Review of a minibinder against a TIGR03067 domain-containing protein

The binder covered a stretch of strands and adjoining loops on a TIGR03067 domain-containing protein from Fodinibius, a surface mixing hydrophobic side chains with many acidic ones. The starting design, a helical minibinder of 81 residues, met it with helices 2, 3 and 4 and the loop preceding helix 4. All structures and binding changes described here were computed predictions, with nothing measured.

Target sequence: MKYLILLLVCVAVSCQSNDQRLEEGRWIGSLSPMSHPDMENPVAYAVSYNENDELEIILIGPSGDPIQTRKPELKADTLTFSFKEPEEQVFLNCKLVREQSAFSGKCTDMEGKWAQFTMNPPQ

Starting binder sequence: MSLEEFERELREIVRAKKAGEIGSEEFVDRLIELVLRNRENREEALRILRRFAREHPEIFEPLAIRYIRYKVREADEAEAQ

Every replacement was in the binder, and each variant was built on the running best and compared with it.

Variant 1. Y67→Q, in helix 4, was predicted to improve binding. Tyrosine had rested against target P33 and M39, and glutamine kept both while also reaching L31 and N41. The slimmer, more flexible side chain may have fitted this partly polar patch better. This became the running best.

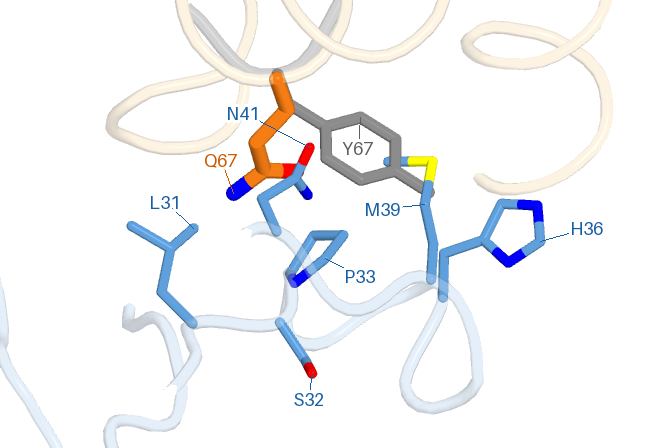
Y67→Q near target L31, P33, M39 and N41, with the old side chain gray, the new one orange and target residues blue. Here and below, any dashes link polar atoms that lie close in one sampled model; the text follows the consensus of the predictions, so the two can differ.

Variant 2. With R50→K/R69→H, in helices 3 and 4, predicted affinity was lower. Both arginines had formed salt bridges to target E87. Lysine preserved its bridge, whereas the shorter, mostly neutral histidine only grazed E87. That loss was the visible difference, but the paired replacements did not establish it as the cause.

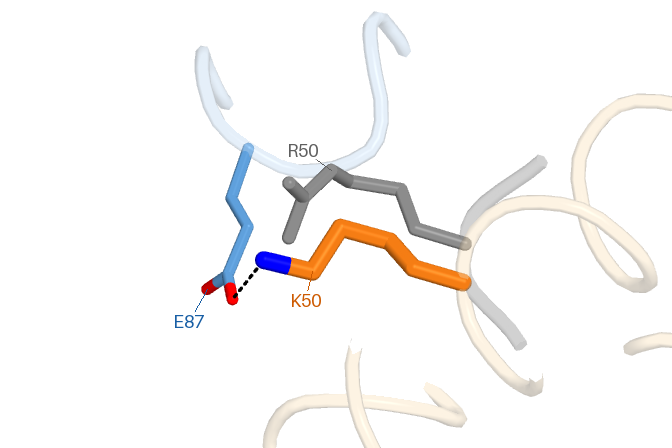
R50→K beside target E87.

Variant 3. E61→S, in the loop before helix 4, was predicted to impair binding severely. Glutamate had lain against target M34 and S35, hydrogen bonding to both the backbone and side chain of S35. With serine, no reliable bound arrangement emerged. It was probably too short to make these bonds, which seemed to anchor the loop.

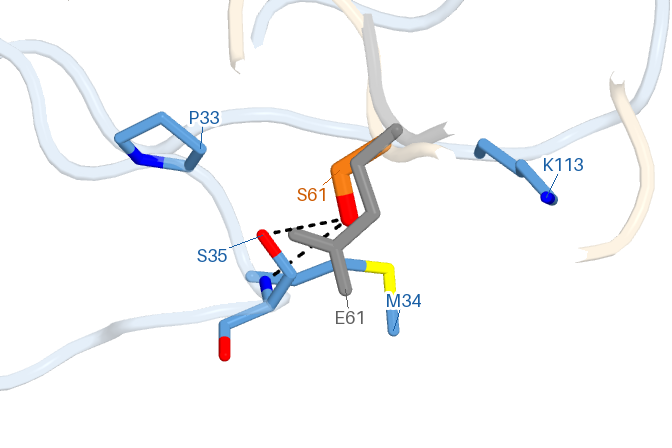
E61→S near target M34 and S35.

Variant 4. E25→K, in helix 2, left predicted binding essentially unchanged. Both side chains leaned on target H36. Lysine removed a negative charge close to target D38, but relieving that apparent repulsion brought no clear benefit, and the variant was not kept.

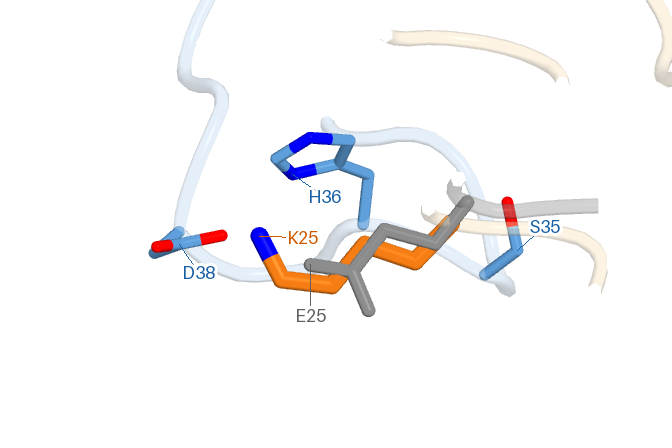
E25→K near target H36 and D38.

Variant 5. For R50→K/A64→M, in helices 3 and 4, predicted affinity stayed about level. Lysine lost the salt bridge to target E87, and methionine lost alanine's backbone hydrogen bond to target E88. Binder I32 took up contact with target M39, while binder Q67 shifted from M39 to S32. The lost bonds were apparently either dispensable or compensated.

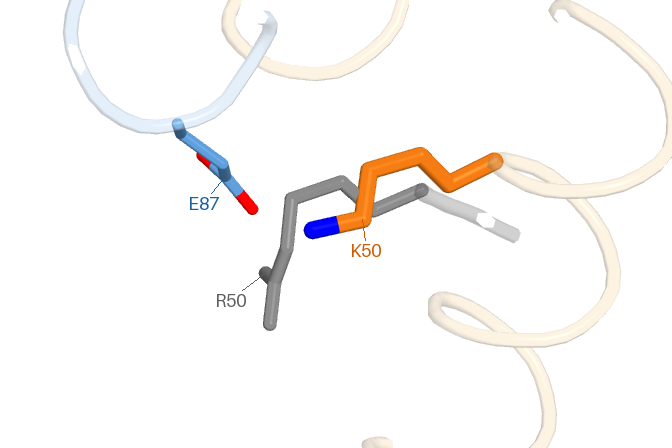
R50→K beside target E87.

Variant 6. E61→Q/I65→K/Q67→M, spanning the loop and helix 4, was expected to reduce affinity sharply. No dependable complex was modelled, so the former contacts with target S35, E88 and the P33 patch could not be traced. Glutamine had glutamate's length without its charge, making position 61 a suspect, though the other replacements could have contributed.

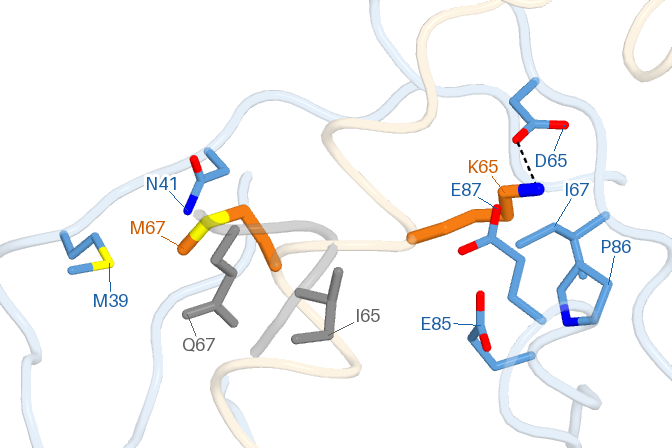
Q67→M and I65→K, with target M39, N41, E85 and E87.

Variant 7. Predicted binding was greatly reduced by P57→D/E61→N, both in the loop. Proline's backbone had hydrogen bonded to target K113, and glutamate had held target S35. The variant could not be placed with confidence. Asparagine's shorter reach and missing charge offered one explanation, and losing proline's rigidity offered another.

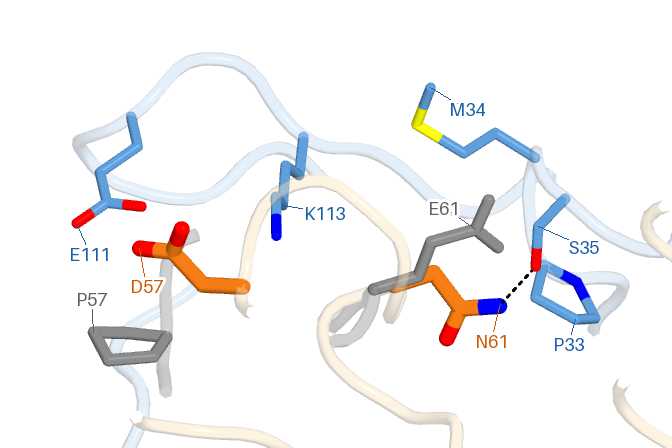
E61→N and P57→D near target M34, S35 and K113.

Variant 8. R54→H/L63→I/Q67→F, in helix 3, the loop and helix 4, gave lower predicted affinity. Histidine gained a hydrogen bond to the target E88 backbone, and phenylalanine traded target L31 for H36. Isoleucine left leucine's site among target E85, L92 and F117 for S32, P33 and A115, losing its backbone bond to E88. Branching nearer the backbone may have suited that site poorly, but this replacement was not isolated.

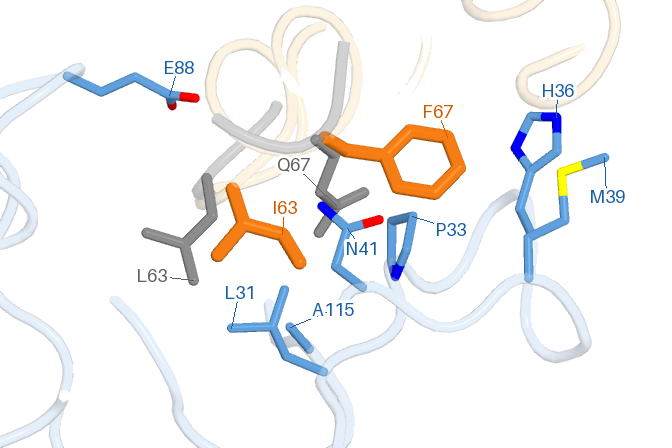
L63→I and Q67→F among target L31, P33, H36, E88 and A115.

Variant 9. I65→L, early in helix 4, made no appreciable difference to predicted binding. Leucine touched target E88 and hydrogen bonded to it through the backbone, just as isoleucine had. A main-chain bond would plausibly survive such a small change in side-chain shape.

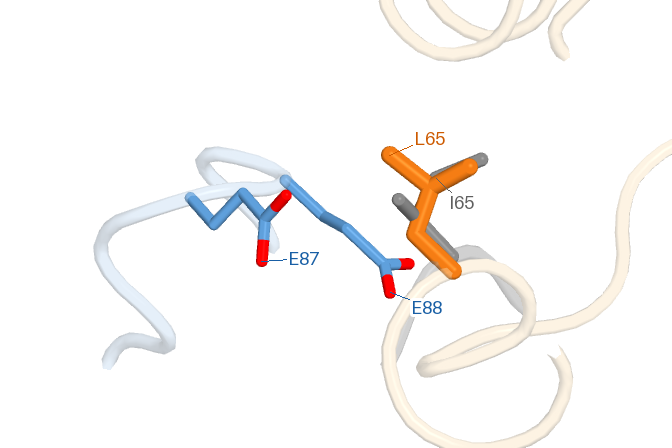
I65→L beside target E87 and E88.

Variant 10. Predicted affinity was much lower with V28→W/R50→K/P62→R, in helix 2, helix 3 and the loop. Tryptophan added contacts with target P33 and S35, while lysine exchanged the target E87 salt bridge for a bond to its backbone. Arginine formed salt bridges with target D109 and E111, but gave up proline's fit against L92 and W114 and approached the like-charged K113. Losing that compact hydrophobic contact may have outweighed the new charge pairs, although the other replacements clouded the attribution.

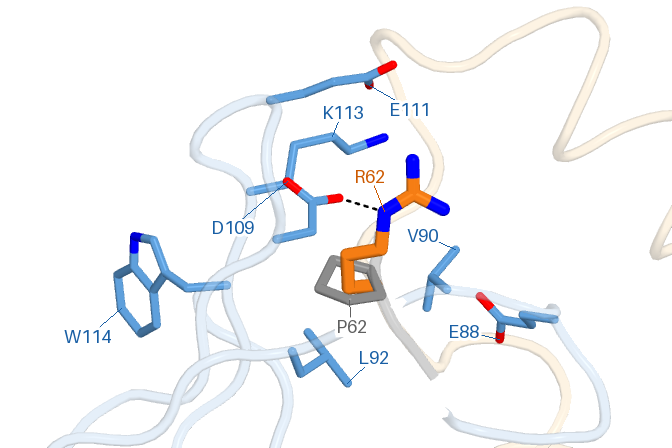
P62→R among target L92, D109, E111, K113 and W114.

Variant 11. After V28→I, in helix 2, predicted binding was effectively the same. The extra carbon reached target P33 while contacts with H36 and M39 persisted. Binder I32 also met target M39 as binder Q67 left it, suggesting a reshuffle with little net gain.

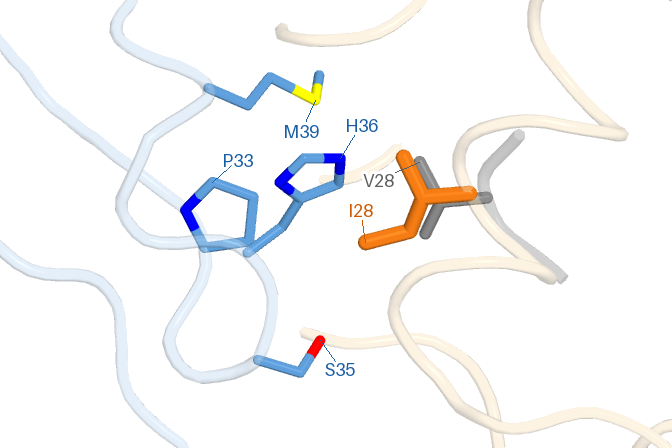
V28→I near target P33, H36 and M39.

Variant 12. R66→K, in helix 4, was predicted to leave affinity about where it was. Lysine retained the salt bridges to target D65 and E85 and the backbone bond to E88, and also touched target P62. Either long, positive side chain appeared to suit this acidic pair.

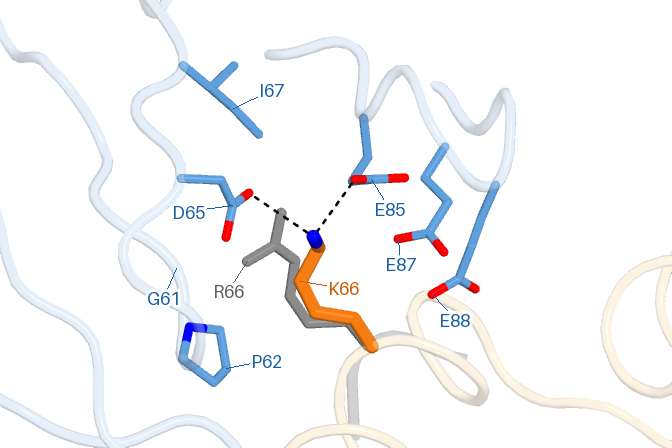
R66→K among target P62, D65, E85 and E88.

Variant 13. R54→S/P57→K/R69→N, in helix 3, the loop and helix 4, left predicted binding roughly unchanged. Serine and asparagine made no lasting target contact, and lysine lost proline's backbone bond to target K113. Binder Q67 gained a hydrogen bond to target N41. Since R69's salt bridge to target E87 vanished without a net penalty, its loss alone was a doubtful explanation for variant 2.

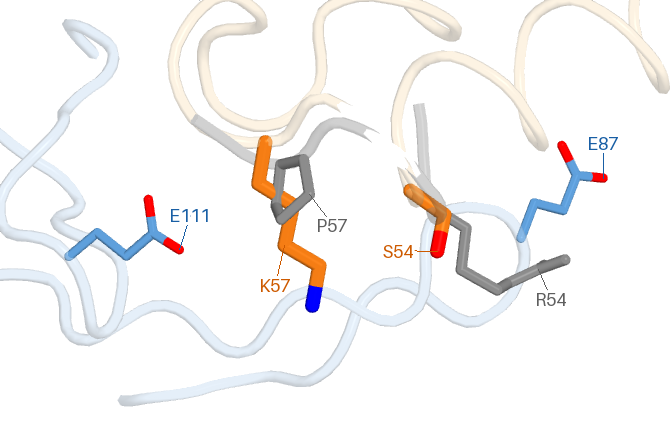
P57→K and R54→S, with target E87 and E111.

Variant 14. The loop replacement E61→F was predicted to impair binding heavily. The ring touched target P33 but abandoned M34 and S35, and binder R66 lost its bridge to target D65. Phenylalanine could not supply glutamate's hydrogen bonds, so hydrophobic bulk seemed no substitute for them.

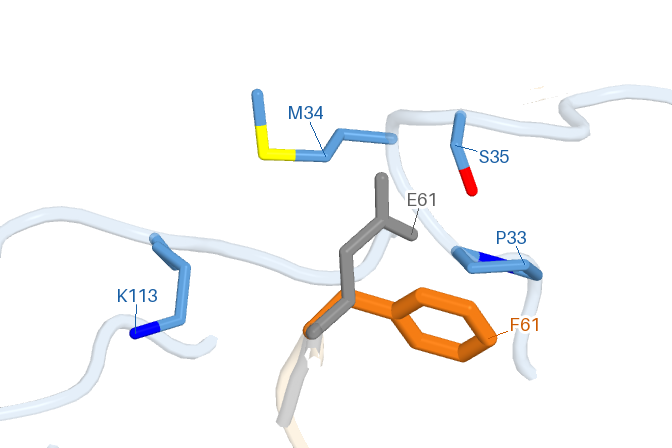
E61→F near target P33, M34 and S35.

Variant 15. E25→K/P57→R/Q67→F, in helix 2, the loop and helix 4, was expected to enhance affinity. Lysine stayed against target H36. Arginine exchanged proline's bond to target K113 for hydrogen bonds to the backbone of E88 and Q89, and phenylalanine spread over target L31, S32, P33, N41 and A115. Binder R54 gained a bond to the target E87 backbone, while binder R66 lost its bridge to D65. E25→K alone had been neutral, which pointed toward the other replacements without separating them. All three entered the new running best.

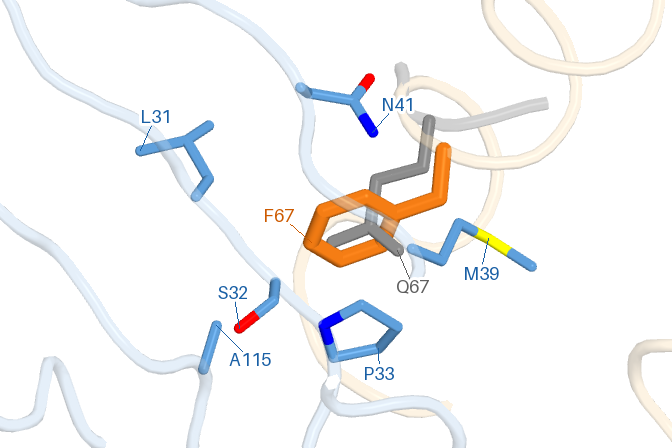
Q67→F among target L31, S32, P33, N41 and A115.

Variant 16. Predicted binding was reduced with K25→S/R50→K/I65→K, in helices 2, 3 and 4. Serine hydrogen bonded to target H36, and K65 formed a salt bridge with target E87 as position 50 lost its own. Binder R54 lost its bond to the E87 backbone, and binder F67 left target A115. The added polar contacts may not have covered these losses, but no single cause stood out.

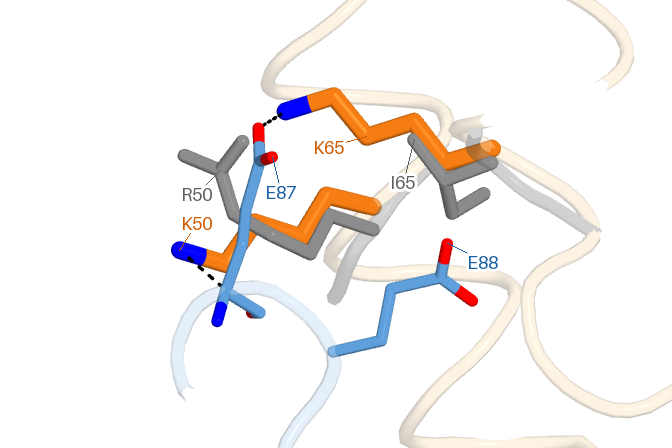
I65→K and R50→K beside target E87 and E88.

Variant 17. R50→K/E61→S/L63→H, in helix 3 and the loop, brought a steep fall in predicted affinity. No trustworthy binding geometry was found. E61→S had done this alone in variant 3 and could have sufficed again. The cost of putting polar histidine where leucine had met target L92 and F117 therefore remained unknown.

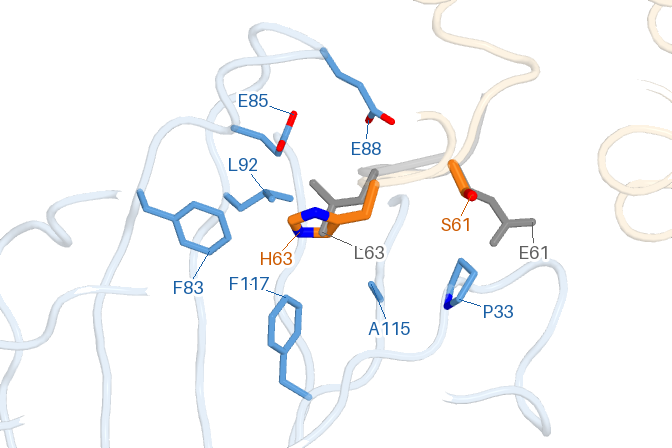
L63→H and E61→S near target P33, E85, L92 and F117.

Variant 18. E61→T/R73→F, in the loop and helix 4, was predicted to impair binding. Threonine touched target M34 but lost the hydrogen bonds to S35, and binder R66 lost its backbone bond to target E88. R73 had only brushed the target and phenylalanine made no stable contact, so position 61 was the likelier cause, though the penalty was milder than for its other replacements.

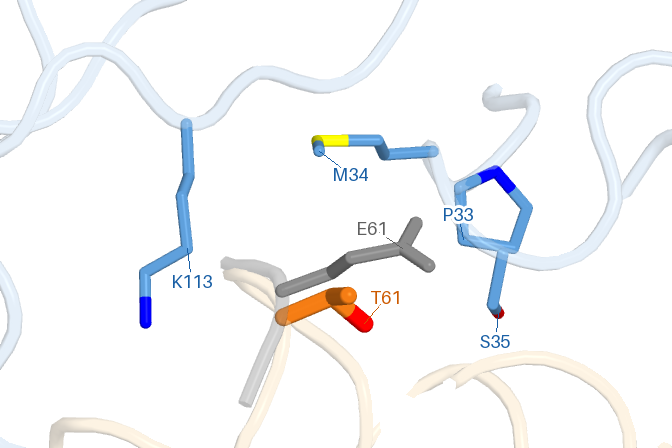
E61→T near target M34 and S35.

Variant 19. Predicted affinity was higher with I65→V/K71→Q, both in helix 4. The smaller valine dropped contact with target E87 but kept the backbone bond to E88. Lysine had lacked a persistent partner in the running best, whereas glutamine lay against target M39 and hydrogen bonded to N41. Binder R66 regained its bridge to target D65 and bonded to N41 through its backbone. The neutral amide plausibly suited this uncharged patch, although neither replacement was tested alone. Both were kept.

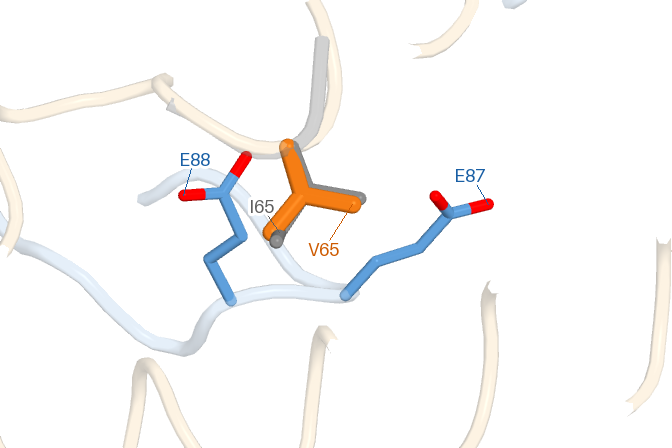
I65→V beside target E87 and E88.

Variant 19 was the best design overall, differing from the start by E25→K/P57→R/I65→V/Y67→F/K71→Q. Its predicted binding was greatly improved over the starting design, and its interface was modelled with confidence.

Final binder sequence: MSLEEFERELREIVRAKKAGEIGSKEFVDRLIELVLRNRENREEALRILRRFAREHREIFEPLAVRFIRYQVREADEAEAQ

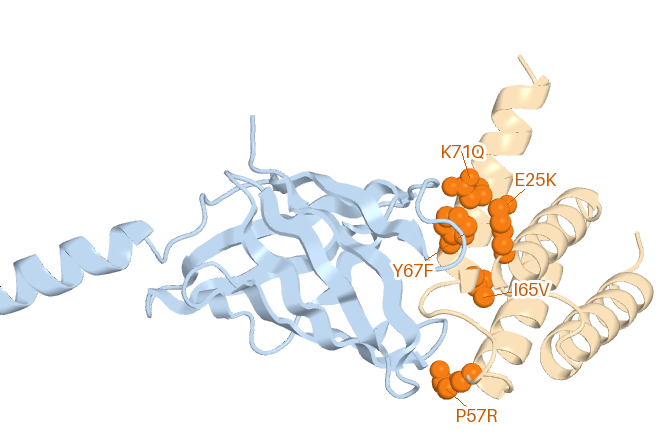
The final complex, with the target pale blue, the binder pale orange and side chains that differ from the start as orange spheres.

The predictions most clearly favored glutamate at binder position 61, hydrogen bonded to target S35, since every variant replacing it fared worse. On less direct evidence, they favored compact proline at binder 62 against target L92 and W114, and leucine at 63 against target L92 and F117. The backbone of binder residues 63 to 66 held target E88, with isoleucine, leucine or valine acceptable at 65. Position 66 suited arginine or lysine facing target D65 and E85.

Around this core, the favored combination placed binder R57 on the backbone of target E88 and Q89, F67 on target P33 and M39, and Q71 at target N41. Glutamine at 67 had also outperformed tyrosine. Binder K25, V28 and D29 covered target H36, R50 paired with target E87, and Y70 rested on target P42 and P62, though D29 and Y70 were never varied. The predictions argued against short or hydrophobic side chains at 61, and against giving up the loop's hydrophobic contacts for extra salt bridges, which did not reliably help despite the acidic surface.